Side-chain changes in a minibinder against a bacterial ester cyclase

A methionine in the loop near the target's C terminus sits at the heart of this site, with valine and proline beside it and further nonpolar side chains close by. The target is an ester cyclase from the Terrabacteria group, possibly a single domain of the protein.

Target sequence: MAQASDQGRGTVDHAATMRNTYELINAGDIDGFGDLLAADFVEHQGGPGYPPTKEGTLDFFRDLAGAFPDWHMAVQDLIAGSDKTVARVRVTGTQRGEFIGIPPTGGSADVELIDIMRFDSAGLVCEHWGVADMLRLMQQLGVMPAAAPA

The starting design, a helical minibinder of 69 residues: GLEEHFKKFFGSTTLEEKMVNLSAFIGAHKKEEKERKARGEKQTEKSAQLAKTLKYFKNMLLEMAKAEQ

That methionine is target M144. The site takes in its loop (G142 to P145), a helix bearing M134, L135 and M138, and the loops around P48 and I100. The binder lays helix 3 across this surface, with additional contacts from helices 1 and 2. All structures here are predictions, and every effect on binding is computed from them rather than measured. Each round makes a change to the template, meaning the best design so far.

Round 1. Q49F, in binder helix 3, ranks far worse than the starting template. The glutamine hydrogen-bonds to the backbone of target P48 and rests against I100, whereas the variant cannot be placed reliably on the target. Phenylalanine adds bulk and cannot make that bond, either of which could account for the result.

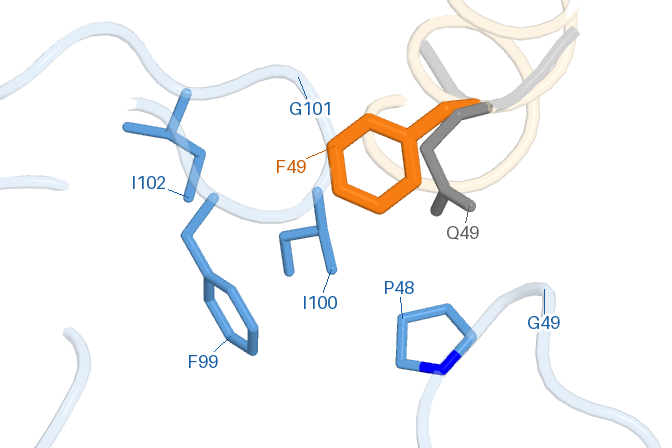
Q49F laid onto the earlier design's pose near target P48, G49 and I100, with the old side chain gray, the new one orange and target residues blue. In every panel, a dashed line is a polar contact in that particular model; only those that persist from model to model count as bonds in the text.

Round 2. T53Y, one turn along the helix, is computed to be strongly unfavorable. Threonine fits against target I100 and hydrogen-bonds to its backbone, while tyrosine yields no dependable binding mode. Both carry a hydroxyl, but tyrosine probably holds it too far out to serve the same purpose.

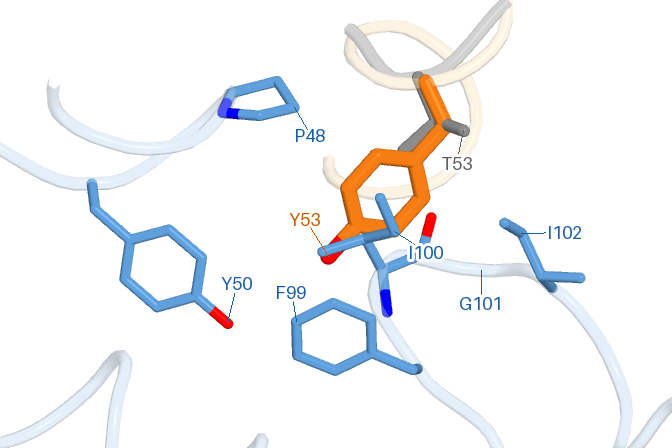
T53Y overlaid on the earlier pose, beside target I100, G101 and I102.

Round 3. With F57N, also in helix 3, the binder is predicted to bind much more weakly. The phenyl ring lies among target I102, V143 and M144, bridging separate loops. With asparagine the placement becomes uncertain, presumably because a small polar amide fills that hydrophobic space poorly.

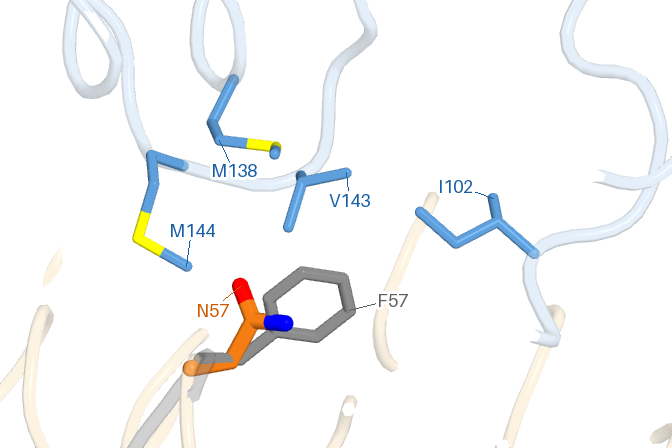
F57N superimposed on the earlier pose, among target I102, M138, V143 and M144.

Round 4. K18S, in helix 2, is predicted to be very harmful. Lysine reaches along target P145 and hydrogen-bonds to the backbone of G142 and V143. Serine is likely too short to do either job, and the variant finds no convincing position on the target.

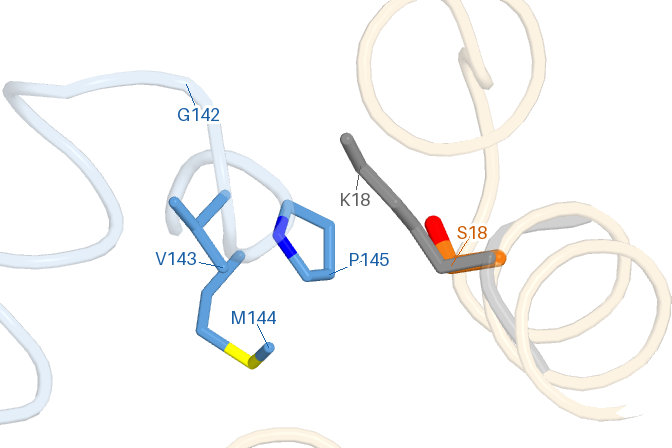
K18S set onto the earlier pose, next to target G142 through P145.

Round 5. Y56M, in helix 3, ranks far below the template. The tyrosine leans on target P48, and with methionine the complex is no longer modelled with confidence. Aromatic rings pack well against proline, and this template may depend on that contact to hold the loop.

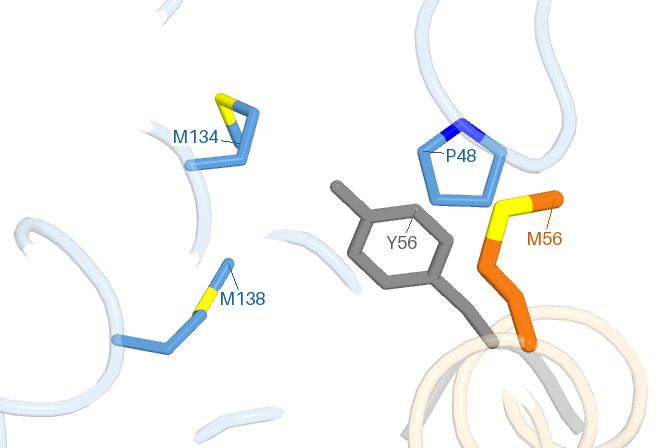
Y56M laid onto the earlier pose, with target P48, M134 and M138.

Round 6. L50A, in helix 3, is computed to be unfavorable. Leucine only grazes target G101, yet the alanine variant has no well-defined placement. So slight a contact does not readily explain the loss. The starting design remains the template.

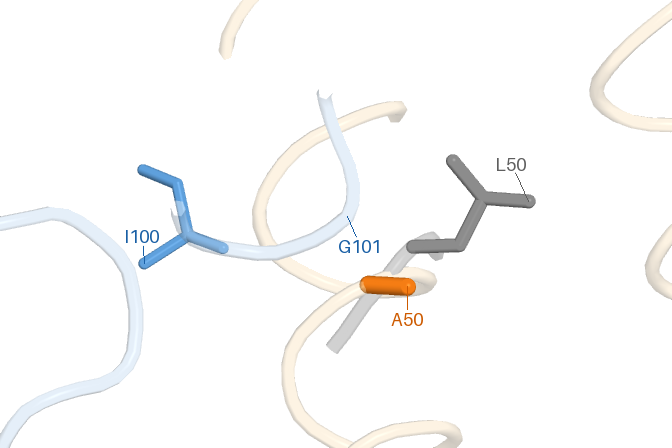
L50A beside target I100 and G101.

Round 7. E45F, early in helix 3, is predicted to bind much more tightly. Glutamate has no lasting contact with the target, whereas phenylalanine settles against G49 and Y50. Glycine leaves the backbone accessible and tyrosine offers an aromatic partner, a combination that plausibly suits a flat ring. Binder Y56 gives up its contact with target P48. E45F is carried forward in the template.

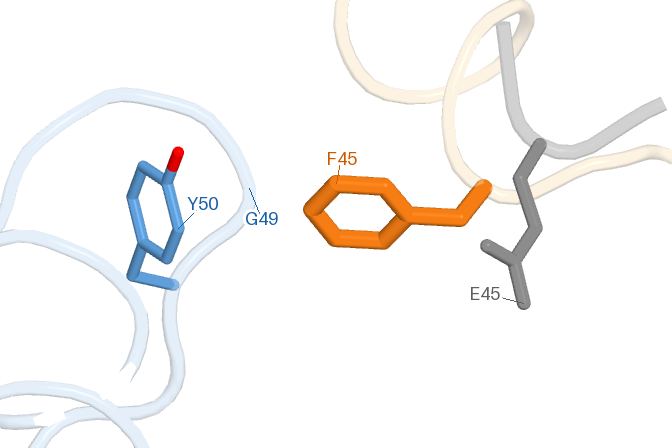
E45F beside target G49 and Y50.

Round 8. Y56M, now made alongside F45, is predicted to be harmless, though it brings no gain and is not kept. Either side chain lies against target M134. Binder K18 loses its bond to target G142 and picks up M144, while F45 slips off target G49. The contrast with round 5 suggests that the tyrosine matters less once F45 holds the P48 loop.

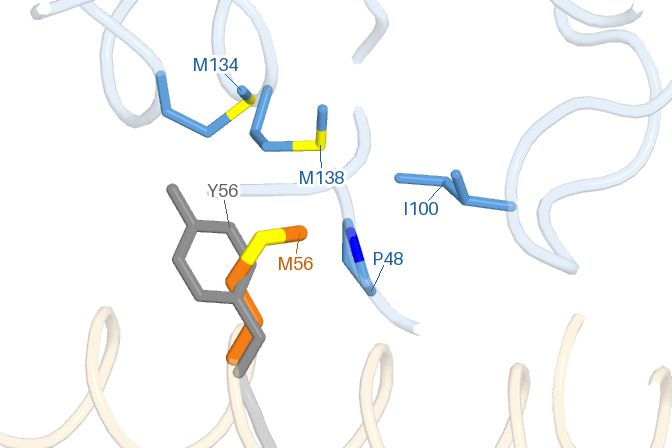
Y56M with target P48, I100, M134 and M138.

Round 9. K8R, in helix 1, ranks about level with the template. The change preserves the positive charge, and neither side chain engages the target consistently, so the interface has little reason to respond. Lysine stays.

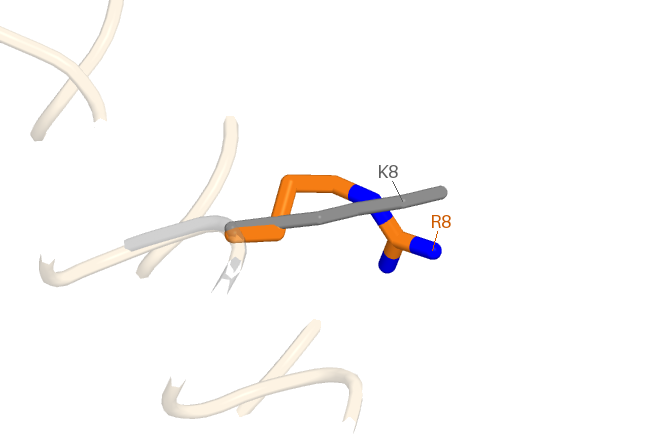
K8R, with no target residue near enough to draw.

Round 10. F6K, in helix 1, is computed to be strongly favorable. Phenylalanine touches target I102 and P103, and lysine keeps only P103. The neighbors rearrange: binder F10 gains packing against target I102 and P103 while leaving T105 and G142, and binder F9 comes off target V143. Removing the ring may let F10 seat better, with lysine comfortable at a partly exposed edge. The template now carries F6K+E45F.

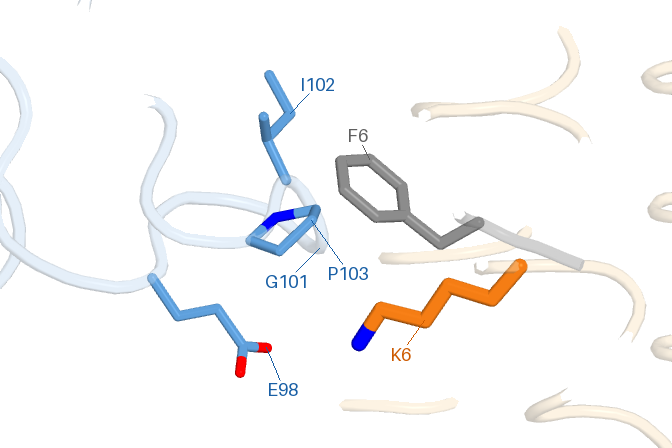
F6K near target E98, G101, I102 and P103.

Round 11. K8R, made on this updated template, is again computed to be neutral and is set aside. Despite the altered packing of helix 1, neither lysine nor arginine finds a steady partner on the target.

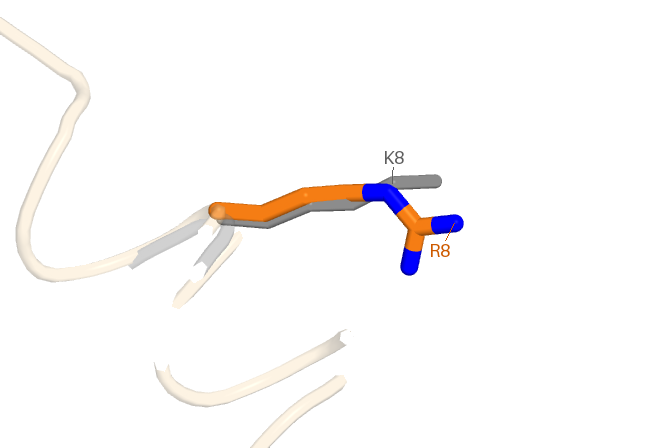
K8R, with no target residue within drawing range.

Round 12. F57W is predicted to bind far more weakly. In this template the phenylalanine contacts target I102, M138, V143 and M144, and tryptophan trades the methionines for G101. Binder F45 also leaves target G49 and Y50, and K18 loses its bond to the V143 backbone. The larger ring seems to unseat the binder, despite new helix 1 contacts that include a salt bridge from K6 to target E98.

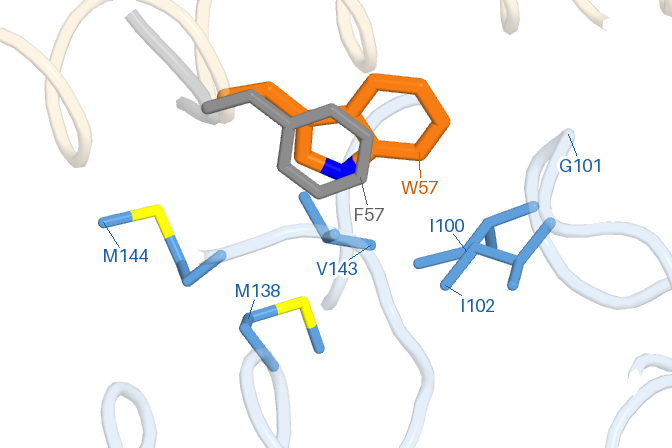
F57W among target G101, I102, M138, V143 and M144.

Round 13. E4A, in helix 1, leaves the ranking essentially unchanged. Neither residue makes a persistent target contact, so this negative charge appears dispensable to the interface. The change is not adopted.

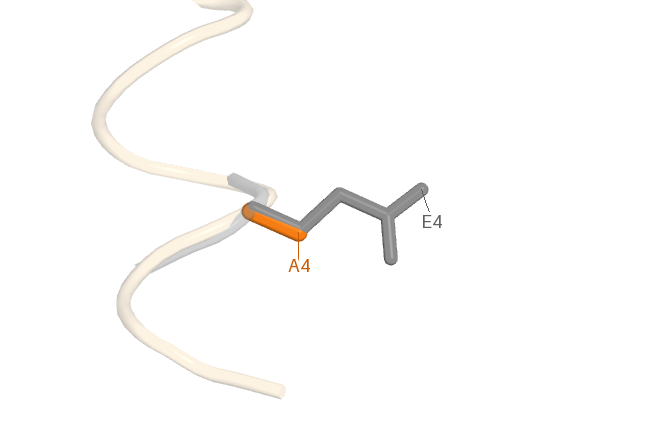
E4A, with no target residue close enough to show.

Round 14. K6M is predicted to be harmful. Methionine rests on target P103 just as lysine does. Elsewhere some packing is added, including binder F9 on target V143, but binder Y56 loses target M134 and F57 loses M138. With both phenylalanine and methionine ranking below lysine, position 6 seems to prefer a charged tip, perhaps because of how the whole binder then sits.

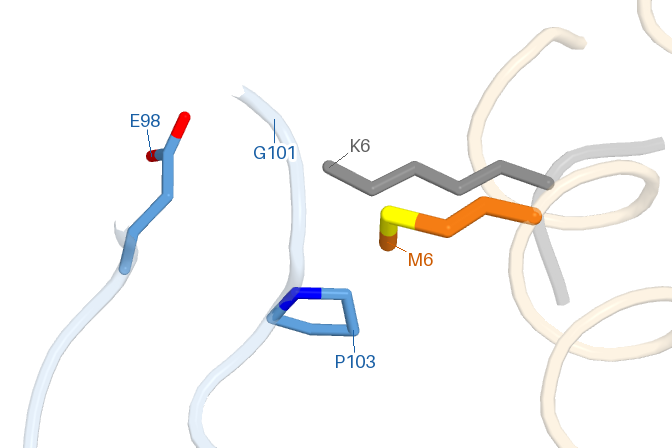
K6M near target E98, G101 and P103.

Round 15. F45S ranks worse than the template. Serine does not keep the ring's contacts with target G49 and Y50, and the hydrogen bond that binder Q49 makes to Y50 in the template goes too. Binder Y56 and F57 also lose touch with the target helix. New polar contacts, from K6 to target E98 and from K18 to the G142 backbone, apparently cannot compensate.

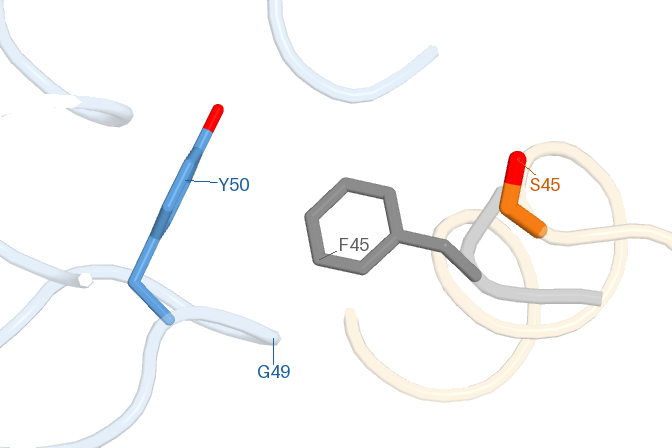
F45S beside target G49 and Y50.

Round 16. M60Y, in helix 3, is predicted to be harmless but no better, so methionine stays. Tyrosine covers the same target residues, M134, L135, M138 and M144, while binder Y56 shifts from target M134 to P48. The flexible methionines of this patch can probably mold around either a chain or a ring.

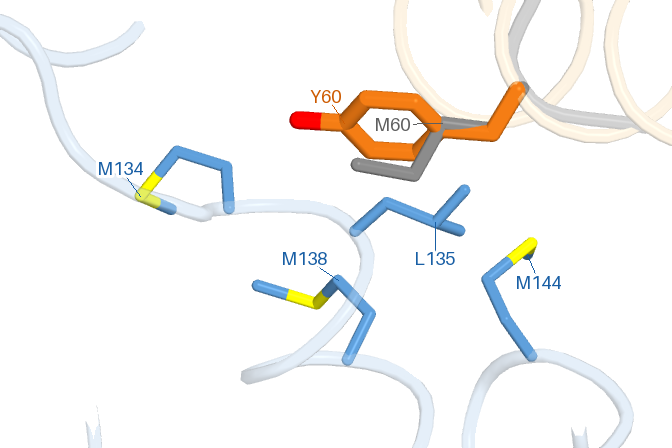
M60Y among target M134, L135, M138 and M144.

Round 17. F57Y is computed to be highly unfavorable. Tyrosine hydrogen-bonds to the backbone of target I100 and retains V143, but abandons I102, M138 and M144. Although binder K18 and Y56 gain contacts, F45 comes off target G49 and Y50, and Q49 loses its bond to P48. Satisfying the added hydroxyl seems to draw the ring out of its nonpolar seat, a poor trade for a hydrogen bond.

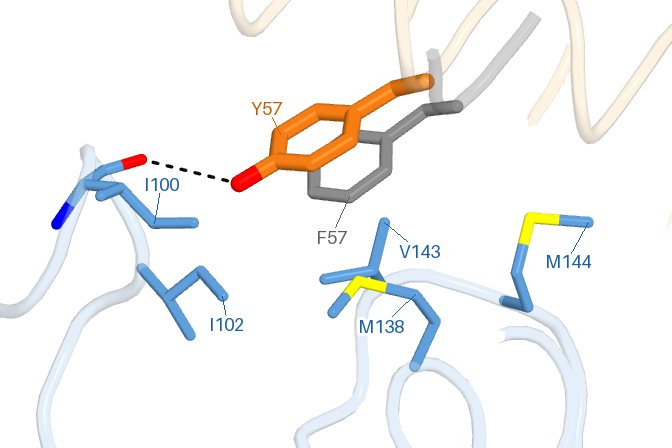
F57Y with target I100, I102, M138, V143 and M144.

Round 18. With F45I, the design is predicted to bind more weakly. Isoleucine loses the packing on target G49 and Y50 and establishes nothing in its place. Taken with glutamate and serine, this suggests that the position needs the reach and flat face of a ring, and that hydrophobicity alone is insufficient.

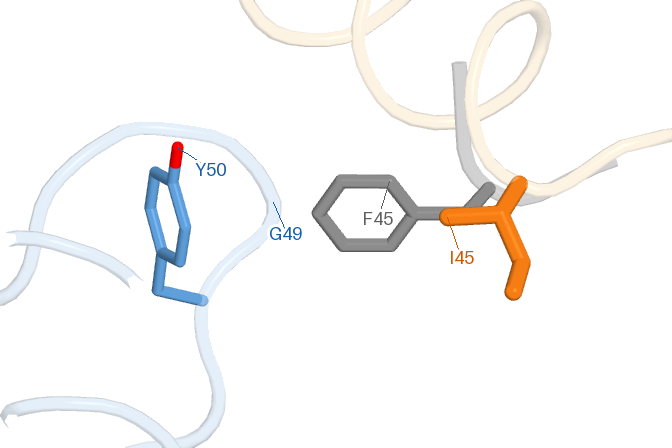
F45I next to target G49 and Y50.

Round 19. L50F ranks far worse. Where leucine merely brushes target G101, phenylalanine presses against it, and binder F57 loses target M138. The ring may prop helix 3 away from the surface. Since alanine also fared poorly on the starting template, leucine may be the right size to support the helix in position.

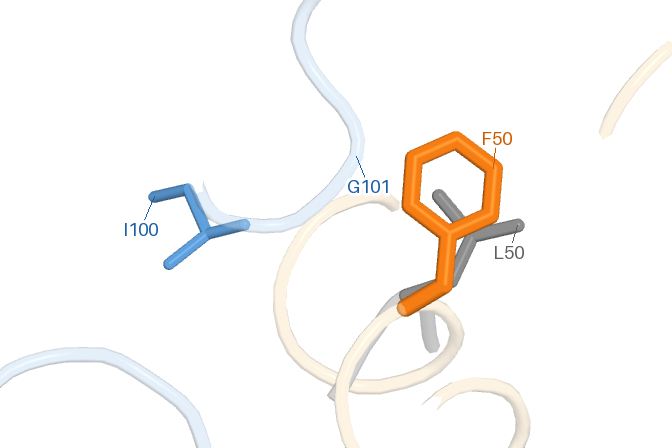
L50F beside target I100 and G101.

The best design of the series is F6K+E45F, which ranks far better than the start and has a confidently predicted interface.

Its sequence: GLEEHKKKFFGSTTLEEKMVNLSAFIGAHKKEEKERKARGEKQTFKSAQLAKTLKYFKNMLLEMAKAEQ

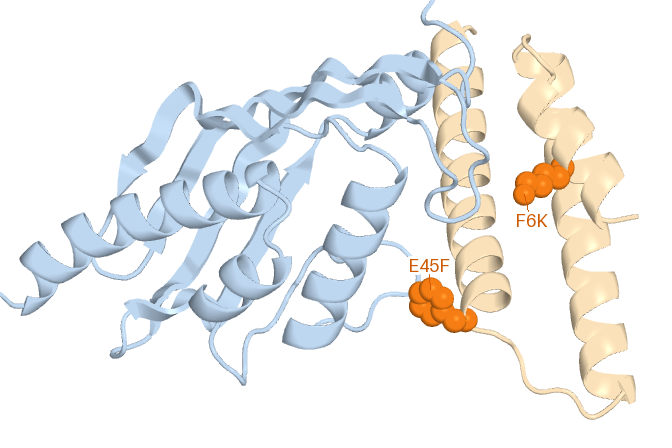
The whole final complex, with the target pale blue, the binder pale orange and the side chains changed by F6K+E45F as orange spheres.

The predictions favor a binder whose helix 3 supplies a closely fitted hydrophobic center. Position 57 wants phenylalanine against target I102, M138, V143 and M144. Binder M60, L61 and M64 extend the nonpolar surface, with tyrosine tolerated at 60 and the other two untested. Around that center, the models favor side chains of the right length to hydrogen-bond to the target's loop backbones: glutamine at 49 for P48, threonine at 53 for I100 and lysine at 18 for V143.

At the edges, the predictions favor phenylalanine at 45 over target G49 and Y50, lysine at 6 beside target P103 with binder F10 packed nearby, and leucine at 50. Position 56 accepts methionine once F45 is present, and positions 4 and 8 are indifferent to the changes tried. The models argue against a larger or more polar residue at 57, giving up the ring at 45, a hydrophobic residue at 6, shrinking or enlarging 50, and sacrificing the side chains that bond to the target's backbone.